Target, a eukaryotic peptidylprolyl isomerase: MQTTGSGIQYQVTKQGDGGAKPPKGTKVKAHYTGWLKGFNDGPAFDSSRTKGRFFEFQAGVGQVIPGWDEMICDMTKGEARNIILPPNMAYGSRGAGGVIPPNATLYFEMELVDF

Starting antibody Fv, numbered sequentially along each chain: VH: QVQLVQSGAEVKKPGSSVKVSCKASGGSLSYYIVGWVRQAPGQGLEWVGSVYPPIGRPNYARKFQGRVTITADKSSNIAYMELTSLRFEDTAVYYCARTLSLVGTLYRDPPSYGLLVWGQGTTVTVSS VL: QSALTQPPSASGSPGQSVTISCTGTYNDGGDIDYVSWYQQHAGKVPKLMIFEDSKRPSGVPDRFSGSKSGNTASLTVSGLQAEDEADYYCSSWDSDKYQLVFGGGTKLTVL

Predicted complex (target, then binder):
């Protein structure tokens, strides 16, 4: 795994097309699965794949947790990654009311499907 | 249309326990918060706690910590609330409710606790 | 918990506007957040009228409006109708105690 200056650990699991990365503000389509304990360790707290629809958002503008904004803006179309987000790149000391505990490290598989 | 159907009324003695069920039909409890709210006769609404069914994570109001267990069975689409060491003041209608919004969409904002879908209520009477 | 204070009653005549307040008393001096409002008619289950401070669920008339400033939230019912007579509860997430909290409720009477 590689580690960013912001403390995100990631591994590219599927190469993208090697083309453009989403500009800031671009609407992207993504897939993800998230875990609290580790990749495929226990139940996922969320997944776009089991919901059967893309997760769509504007990249790089703070609509999503900071680690997602950083990762998605560095990906090319079709790329997938496993990412480990430290708390400050996720929900921090506050957590996400009843779902993500305070100071949680989050594990995601993510895929940039289209933009 | 999702509906929440709760188990029937219960009469319990002090010191005993009660377990109320909450079954969803016409929709899923998955990726929503399922909350429990009680209302004693002539009183206001009081938060008991919640569960997030995908991971079974409970959240309990401090008042009930140590006496309440809130769970969800993902395969049956049922949530449960069990309250132990019952007291006369636990006499109330107990509601389950599901949030309006899906949870865990990665949005920076925390989950909304707007409770849109309510069960019919379960009357628990603690009497000797 | 008594972290959210509502007036015990409010009243108005048909066609008037009534505002119900909900004031937080958290020790950290912070703002209340993610306020919801519930309407409960006698003998009925609560109904969500406002969520996320000011948003209306589908099917709630726009004469119900919510707002928030600092640690005080307000529910305004305009064009008051007889059917609006009910108990109204605010709720907010208390991030320090990591739990939801309800206000004590306000009985709205339509004169």
């Amino acid at each position: 795994m590689q580690t960013t200056g912001s403390g995100i650990q990631y591994q590219v699991t599927k190469q993208g097309d090697g083309g453009a990365k989403p500009p800031k503000g671009t609407k992207v389509k993504a897939h993800y699965t998230g875990w609290l304990k580790g990749f495929n360790d226990g139940p996922a707290f969320d997944s776009s794949r089991t919901k059967g629809r893309f997760f769509e958002f504007q990249a790089g503008v703070g609509q999503v947790i900071p680690g997602w904004d950083e990762m998605i803006c560095d990906m090319t179309k079709g790329e997938a990654r496993n990412i480990i987000l430290p708390p400050n790149m996720a929900y921090g000391s506050r957590g996400a009311g009843g779902v993500i505990p305070p100071n949680a490290t989050l594990y995601f598989e993510m895929e940039l499907v289209d933009f | 249309q999702v509906q929440l159907v709760q188990s029937g009324a219960e009469v319990k003695k002090p010191g005993s326990s009660v377990k109320v069920s909450c079954k969803a039909s016409g929709g899923s409890l998955s990726y929503y918060i399922v909350g429990w709210v009680r209302q004693a006769p002539g009183q206001g609404l009081e938060w008991v706690g919640s569960v997030y069914p995908p991971i079974g994570r409970p959240n309990y109001a401090r008042k009930f910590q140590g006496r309440v267990t809130i769970t969800a069975d993902k395969s049956s689409n049922i949530a449960y609330m069990e309250l132990t060491s019952l007291r006369f003041e636990d006499t109330a209608v107990y509601y389950c409710a599901r949030t309006l919004s899906l949870v865990g969409t990665l949005y920076r904002d925390p989950p909304s606790y707007g409770l849109l879908v309510w069960g019919q209520g379960t009357t628990v009477t603690v009497s000797s | 918990q008594s972290a959210l204070t509502q007036p015990p009653s409010a009243s108005g005549s048909p066609g008037q506007s009534v505002t119900i307040s909900c004031t937080g008393t958290y020790n950290d001096g912070g703002d209340i957040d993610y306020v919801s409002w519930y309407q409960q008619h006698a003998g009925k289950v609560p109904k969500l009228m406002i969520f996320e401070d000011s948003k209306r669920p589908s099917g709630v008339p726009d004469r119900f409006s919510g707002s928030k400033s600092g640690n005080t939230a307000s529910l305004t019912v305009s064009g008051l109708q007889a059917e609006d007579e009910a108990d109204y509860y605010c709720s907010s997430w208390d991030s320090d105690k990591y739990q939801l909290v309800f206000g004590g409720g306000t009985k709205l009477t339509v004169l």

The site is a pocket lined by target Y32, F55, W68, Y91 and F108. Around it lie target residues 43–53, 62–66 and the glycine-rich loop 94–102. Heavy-chain CDR-H3 reaches into the pocket while neighboring antibody loops cover the rim.

All structures and outcomes here are computed predictions, and nothing has been measured. Each mutant is built from and compared with the reference, the best design so far.

What do heavy-chain G56N, R57I and Y107R do together?

Predicted affinity rises, and this mutant becomes the reference. In CDR-H3, R107 keeps the tyrosine's packing on target F55 and its backbone hydrogen bond to target Y91, and adds a hydrogen bond to the target E56 backbone. In CDR-H2, position 56 has no steady contact either way, while I57 gives up target V99 and P101 and only grazes target L36. Heavy-chain N59, L106 and R108 also gain hydrogen bonds. Arginine's reach may help at 107, but the edits share the result.

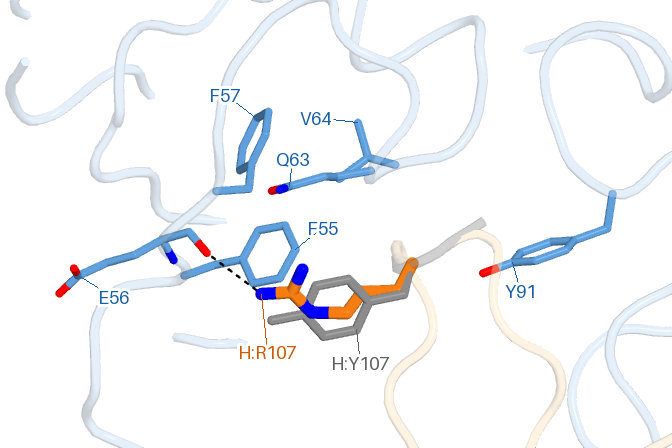
Heavy-chain Y107R near target F55, E56 and Y91, with the old side chain gray, the new one orange and target residues blue. The close-ups each come from a single predicted structure, whose polar contacts are dashed; the text counts only contacts that most of the models share.

How does light-chain Y98K fare?

It ranks far worse. This CDR-L3 tyrosine lies against target G97, G98 and P102 and hydrogen bonds to the backbone of target G98 and I100. Lysine holds none of these contacts. A glycine-rich loop exposes its backbone, which probably suits a flat ring with a hydroxyl better than a flexible, charged chain.

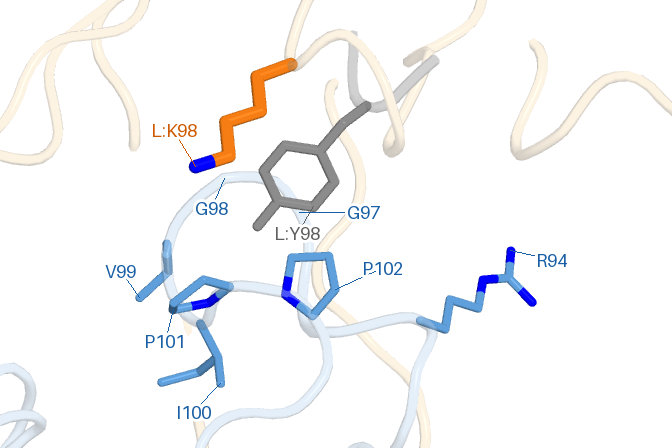
Light-chain Y98K beside target G97, G98, I100 and P102.

What happens with heavy-chain I57R?

Predicted affinity is about the same, so the reference stays. The restored arginine packs on target P101 instead of brushing target L36, while heavy-chain N59 loses its bond to the target G98 backbone. Position 57 seems tolerant, which suggests that the earlier gain came from heavy-chain G56N, Y107R or both.

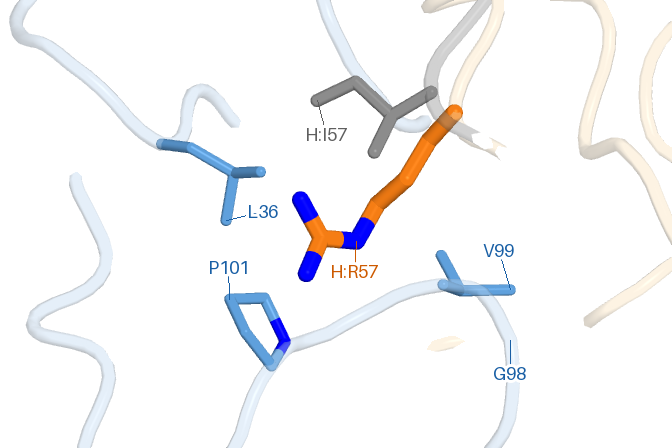
Heavy-chain I57R near target L36, V99 and P101.

And heavy-chain Y31M?

This edit is predicted to diminish binding. The CDR-H1 tyrosine rests on target D46 and K51, whereas methionine reaches only D46. Heavy-chain V103 also loses its backbone hydrogen bond to target K51. A broad ring may support the lysine better than a slender side chain can.

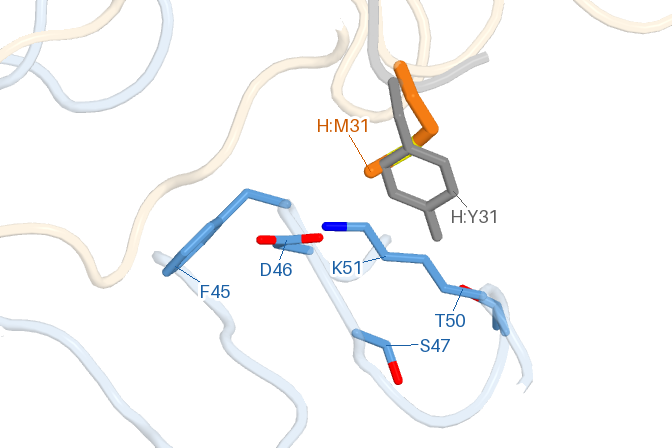
Heavy-chain Y31M beside target D46 and K51.

What comes of pairing heavy-chain Y31N with light-chain D33E?

Predicted affinity decreases. Heavy-chain N31 leaves target D46 and scarcely meets target K51. In CDR-L1, light-chain E33 forms the same salt bridge to target R94 as the aspartate. The missing ring is therefore the likelier cause, though the pair does not isolate it.

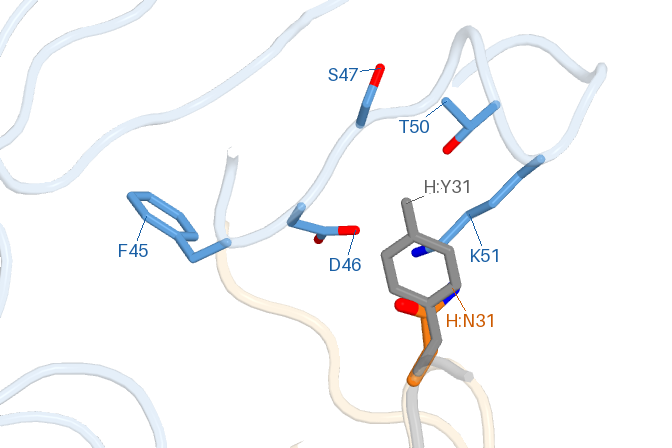
Heavy-chain Y31N near target D46, T50 and K51.

How does heavy-chain R108S compare?

The mutant ranks worse. Serine keeps the backbone-to-backbone hydrogen bond with target Q63 and the packing on target V64, and it bonds to the target G62 backbone. However, the arginine's packing on target G62 and P66 goes, along with its bond to the V64 backbone. A long side chain apparently covers this edge of the pocket better.

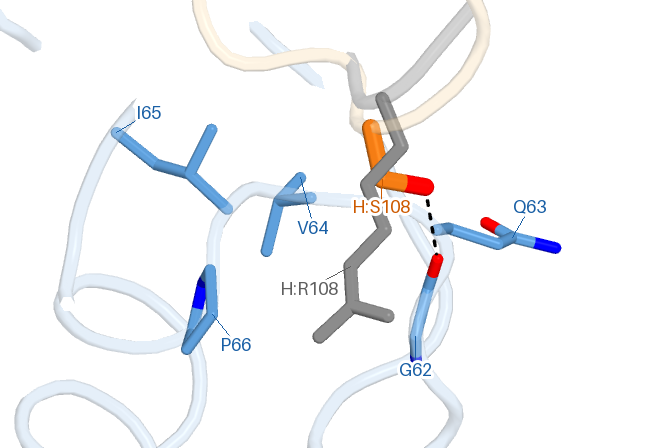
Heavy-chain R108S along target G62, Q63, V64 and P66.

What follows from heavy-chain Y31T and Y113G with light-chain Y98R?

Predicted affinity falls sharply. Heavy-chain T31 loses target D46 and K51, and heavy-chain G113 loses both the packing and the hydrogen bond at target G97. Light-chain R98 retains only the contact with target P102. Stripping rings from both sides of the rim plausibly explains the drop, but each edit's share is unknown.

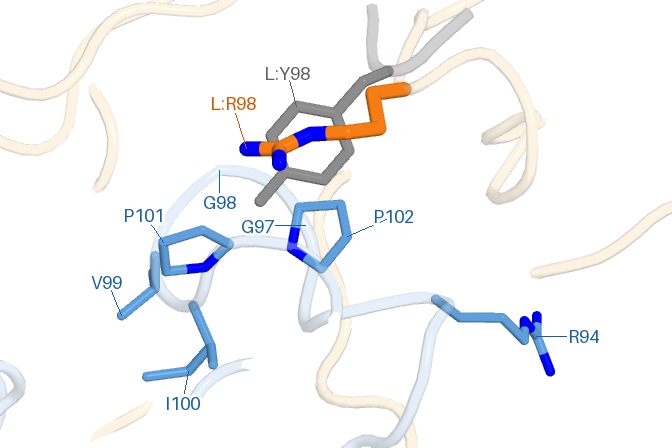
Light-chain Y98R beside target G97, G98, I100 and P102.

What about heavy-chain L106W with Y113F?

The pair is predicted to diminish binding. L106 sits in the pocket against target Y32, F55, W68 and F108. Tryptophan keeps Y32 and the backbone bond to target I65, but trades the other rings for target F45, D46, Y91 and I100, perhaps because it is too bulky for the leucine's seat. F113 still packs on target G97 but lacks the hydroxyl that bonds to its backbone. Either edit could be responsible.

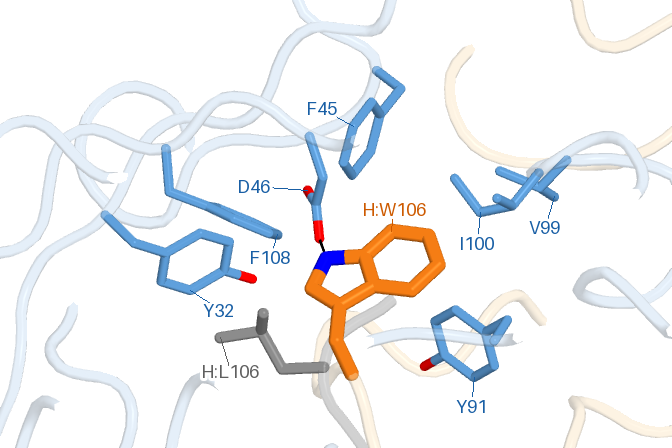
Heavy-chain L106W among target Y32, F45, D46, Y91 and F108.

Where do heavy-chain Y52L and light-chain Y98D leave the design?

It ranks far worse. In CDR-H2, heavy-chain L52 still touches target V99 but loses the tyrosine's packing and hydrogen bond at target F45. Light-chain D98 merely skims target G97 and G98, with its hydrogen bonds and its contact with target P102 gone. Both edits remove a ring and a hydroxyl, and both may contribute.

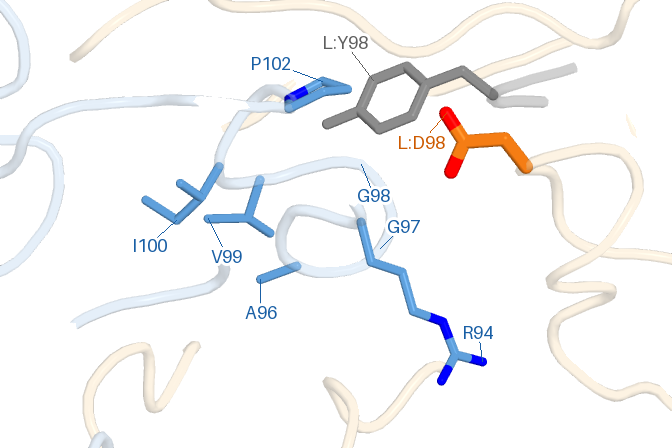
Light-chain Y98D near target G97, G98 and P102.

What is the effect of heavy-chain I57R with L102E?

Predicted affinity increases, and both edits enter the reference. The CDR-H3 leucine has no steady target contact, but glutamate forms salt bridges with target K51 and R53. Heavy-chain R57 leaves target L36 to pack on target V99 and P101. Since I57R alone makes little difference, the gain probably comes from placing an acid beside this basic patch.

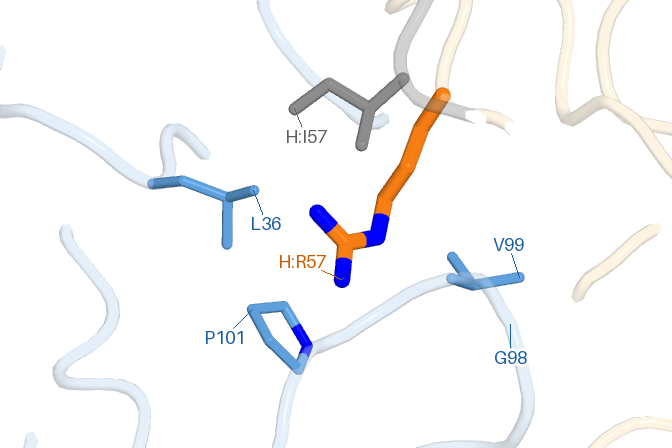
Heavy-chain I57R near target L36, V99 and P101.

How do heavy-chain I33S and R107H turn out?

Predicted affinity falls steeply. In CDR-H1, serine gives up the isoleucine's packing on target V99. H107 keeps the arginine's contacts with target F55 and Y91. The lost hydrophobic cover on V99 is the more visible explanation, although histidine's shorter reach and weaker charge could also matter.

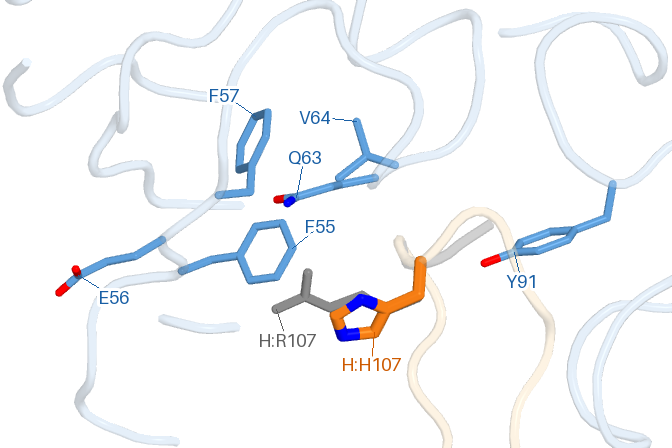
Heavy-chain R107H near target F55, E56 and Y91.

What does heavy-chain G104N do?

It is predicted to boost binding and joins the reference. The CDR-H3 glycine hardly touches target Y91, whereas asparagine hydrogen bonds to target Y32 and packs on target F55. Nearby, heavy-chain V103 regains its backbone bond to target K51. A small amide seems to fill spare room at the pocket while supplying a polar partner for the target tyrosine.

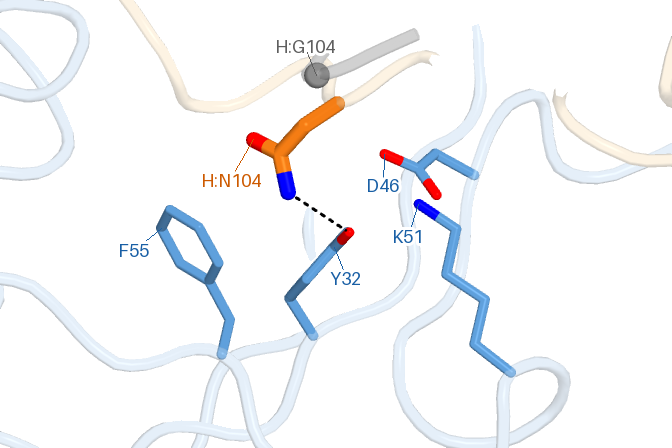
Heavy-chain G104N beside target Y32, K51 and F55.

And heavy-chain Y52A?

Predicted affinity decreases greatly. Alanine loses the packing and hydrogen bond at target F45 and only brushes target V99. Heavy-chain Y31 also slips off target D46, and heavy-chain I33 off V99. This single edit suggests that the tyrosine both spans two parts of the rim and steadies its neighbors.

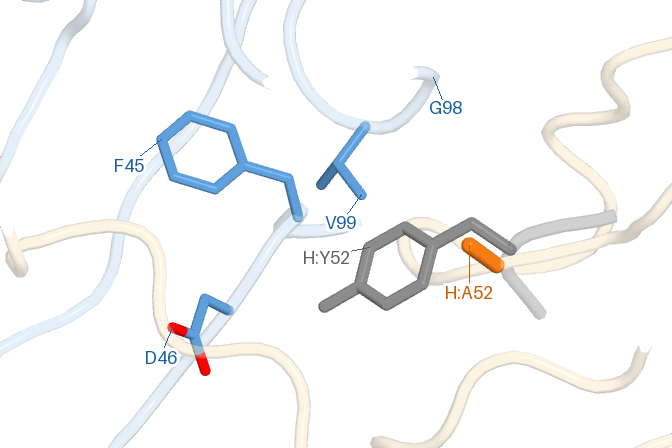
Heavy-chain Y52A between target F45 and V99.

What results from heavy-chain Y31F with R107G?

This mutant ranks worse. F31 preserves the tyrosine's packing on target D46, T50 and K51. G107 keeps the backbone bond to target Y91 but has no side chain to lay on target F55, and heavy-chain N104 loses its bond to target Y32. The contacts point toward R107G, possibly through a looser loop, without clearing Y31F.

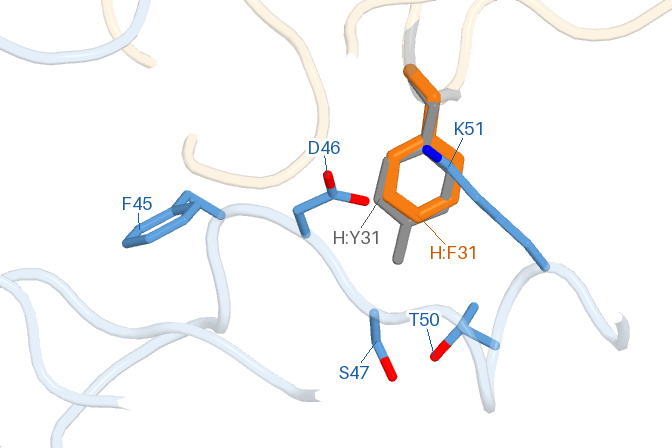
Heavy-chain Y31F beside target D46, T50 and K51.

How does light-chain Q99E fare?

Predicted affinity is essentially unchanged, and the edit is not kept. Neither side chain at this CDR-L3 position makes steady contact with the target. A few contacts shift elsewhere, including a salt bridge gained between light-chain D33 and target R94, but the new charge has no direct partner.

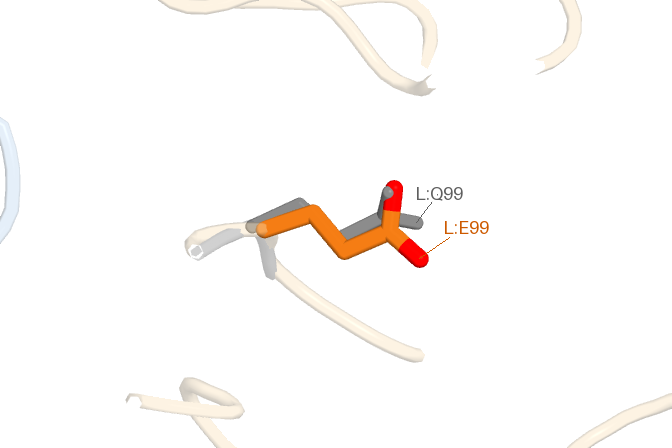
Light-chain Q99E, with no target residue close enough to be drawn.

Which design is best overall?

It carries heavy-chain G56N, L102E, G104N and Y107R, with heavy-chain R57 restored and the light chain unchanged. It ranks far better than the start, and its interface is predicted with confidence.

Its sequence: VH: QVQLVQSGAEVKKPGSSVKVSCKASGGSLSYYIVGWVRQAPGQGLEWVGSVYPPINRPNYARKFQGRVTITADKSSNIAYMELTSLRFEDTAVYYCARTLSEVNTLRRDPPSYGLLVWGQGTTVTVSS VL: QSALTQPPSASGSPGQSVTISCTGTYNDGGDIDYVSWYQQHAGKVPKLMIFEDSKRPSGVPDRFSGSKSGNTASLTVSGLQAEDEADYYCSSWDSDKYQLVFGGGTKLTVL

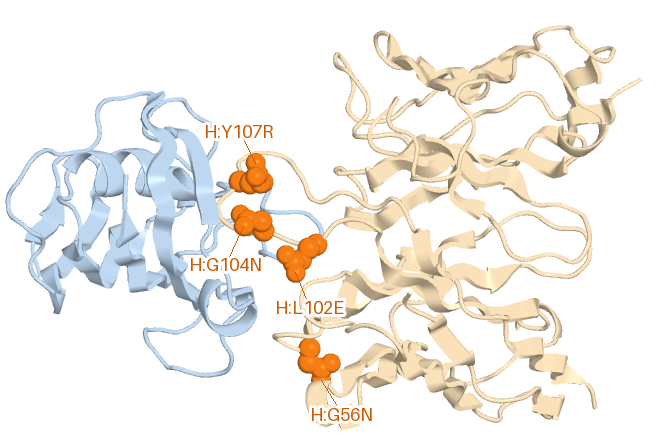
The whole final complex, with the target pale blue, the binder pale orange and side chains that differ from the start as orange spheres.

What does this target want from a binder?

At the pocket, the predictions favor a compact hydrophobic residue at heavy-chain 106, with a small amide at 104 bonding to target Y32. They favor long arginines at heavy-chain 107 and 108, covering target F55 and G62–P66, and an acid at heavy-chain 102 facing target K51 and R53.

On the rim, they favor tyrosine at heavy-chain 52, between target F45 and V99, and at light-chain 98, against the glycine-rich loop. A ring is also preferred at heavy-chain 31. Heavy-chain I33, Y113 and the leucine at 106 look worth keeping, though they are only changed alongside other edits. Heavy-chain 57 and light-chain 99 tolerate the alternatives tried.

The predictions argue against swapping the rim tyrosines for small or charged residues, shortening the CDR-H3 arginines and, less certainly, crowding the pocket with tryptophan.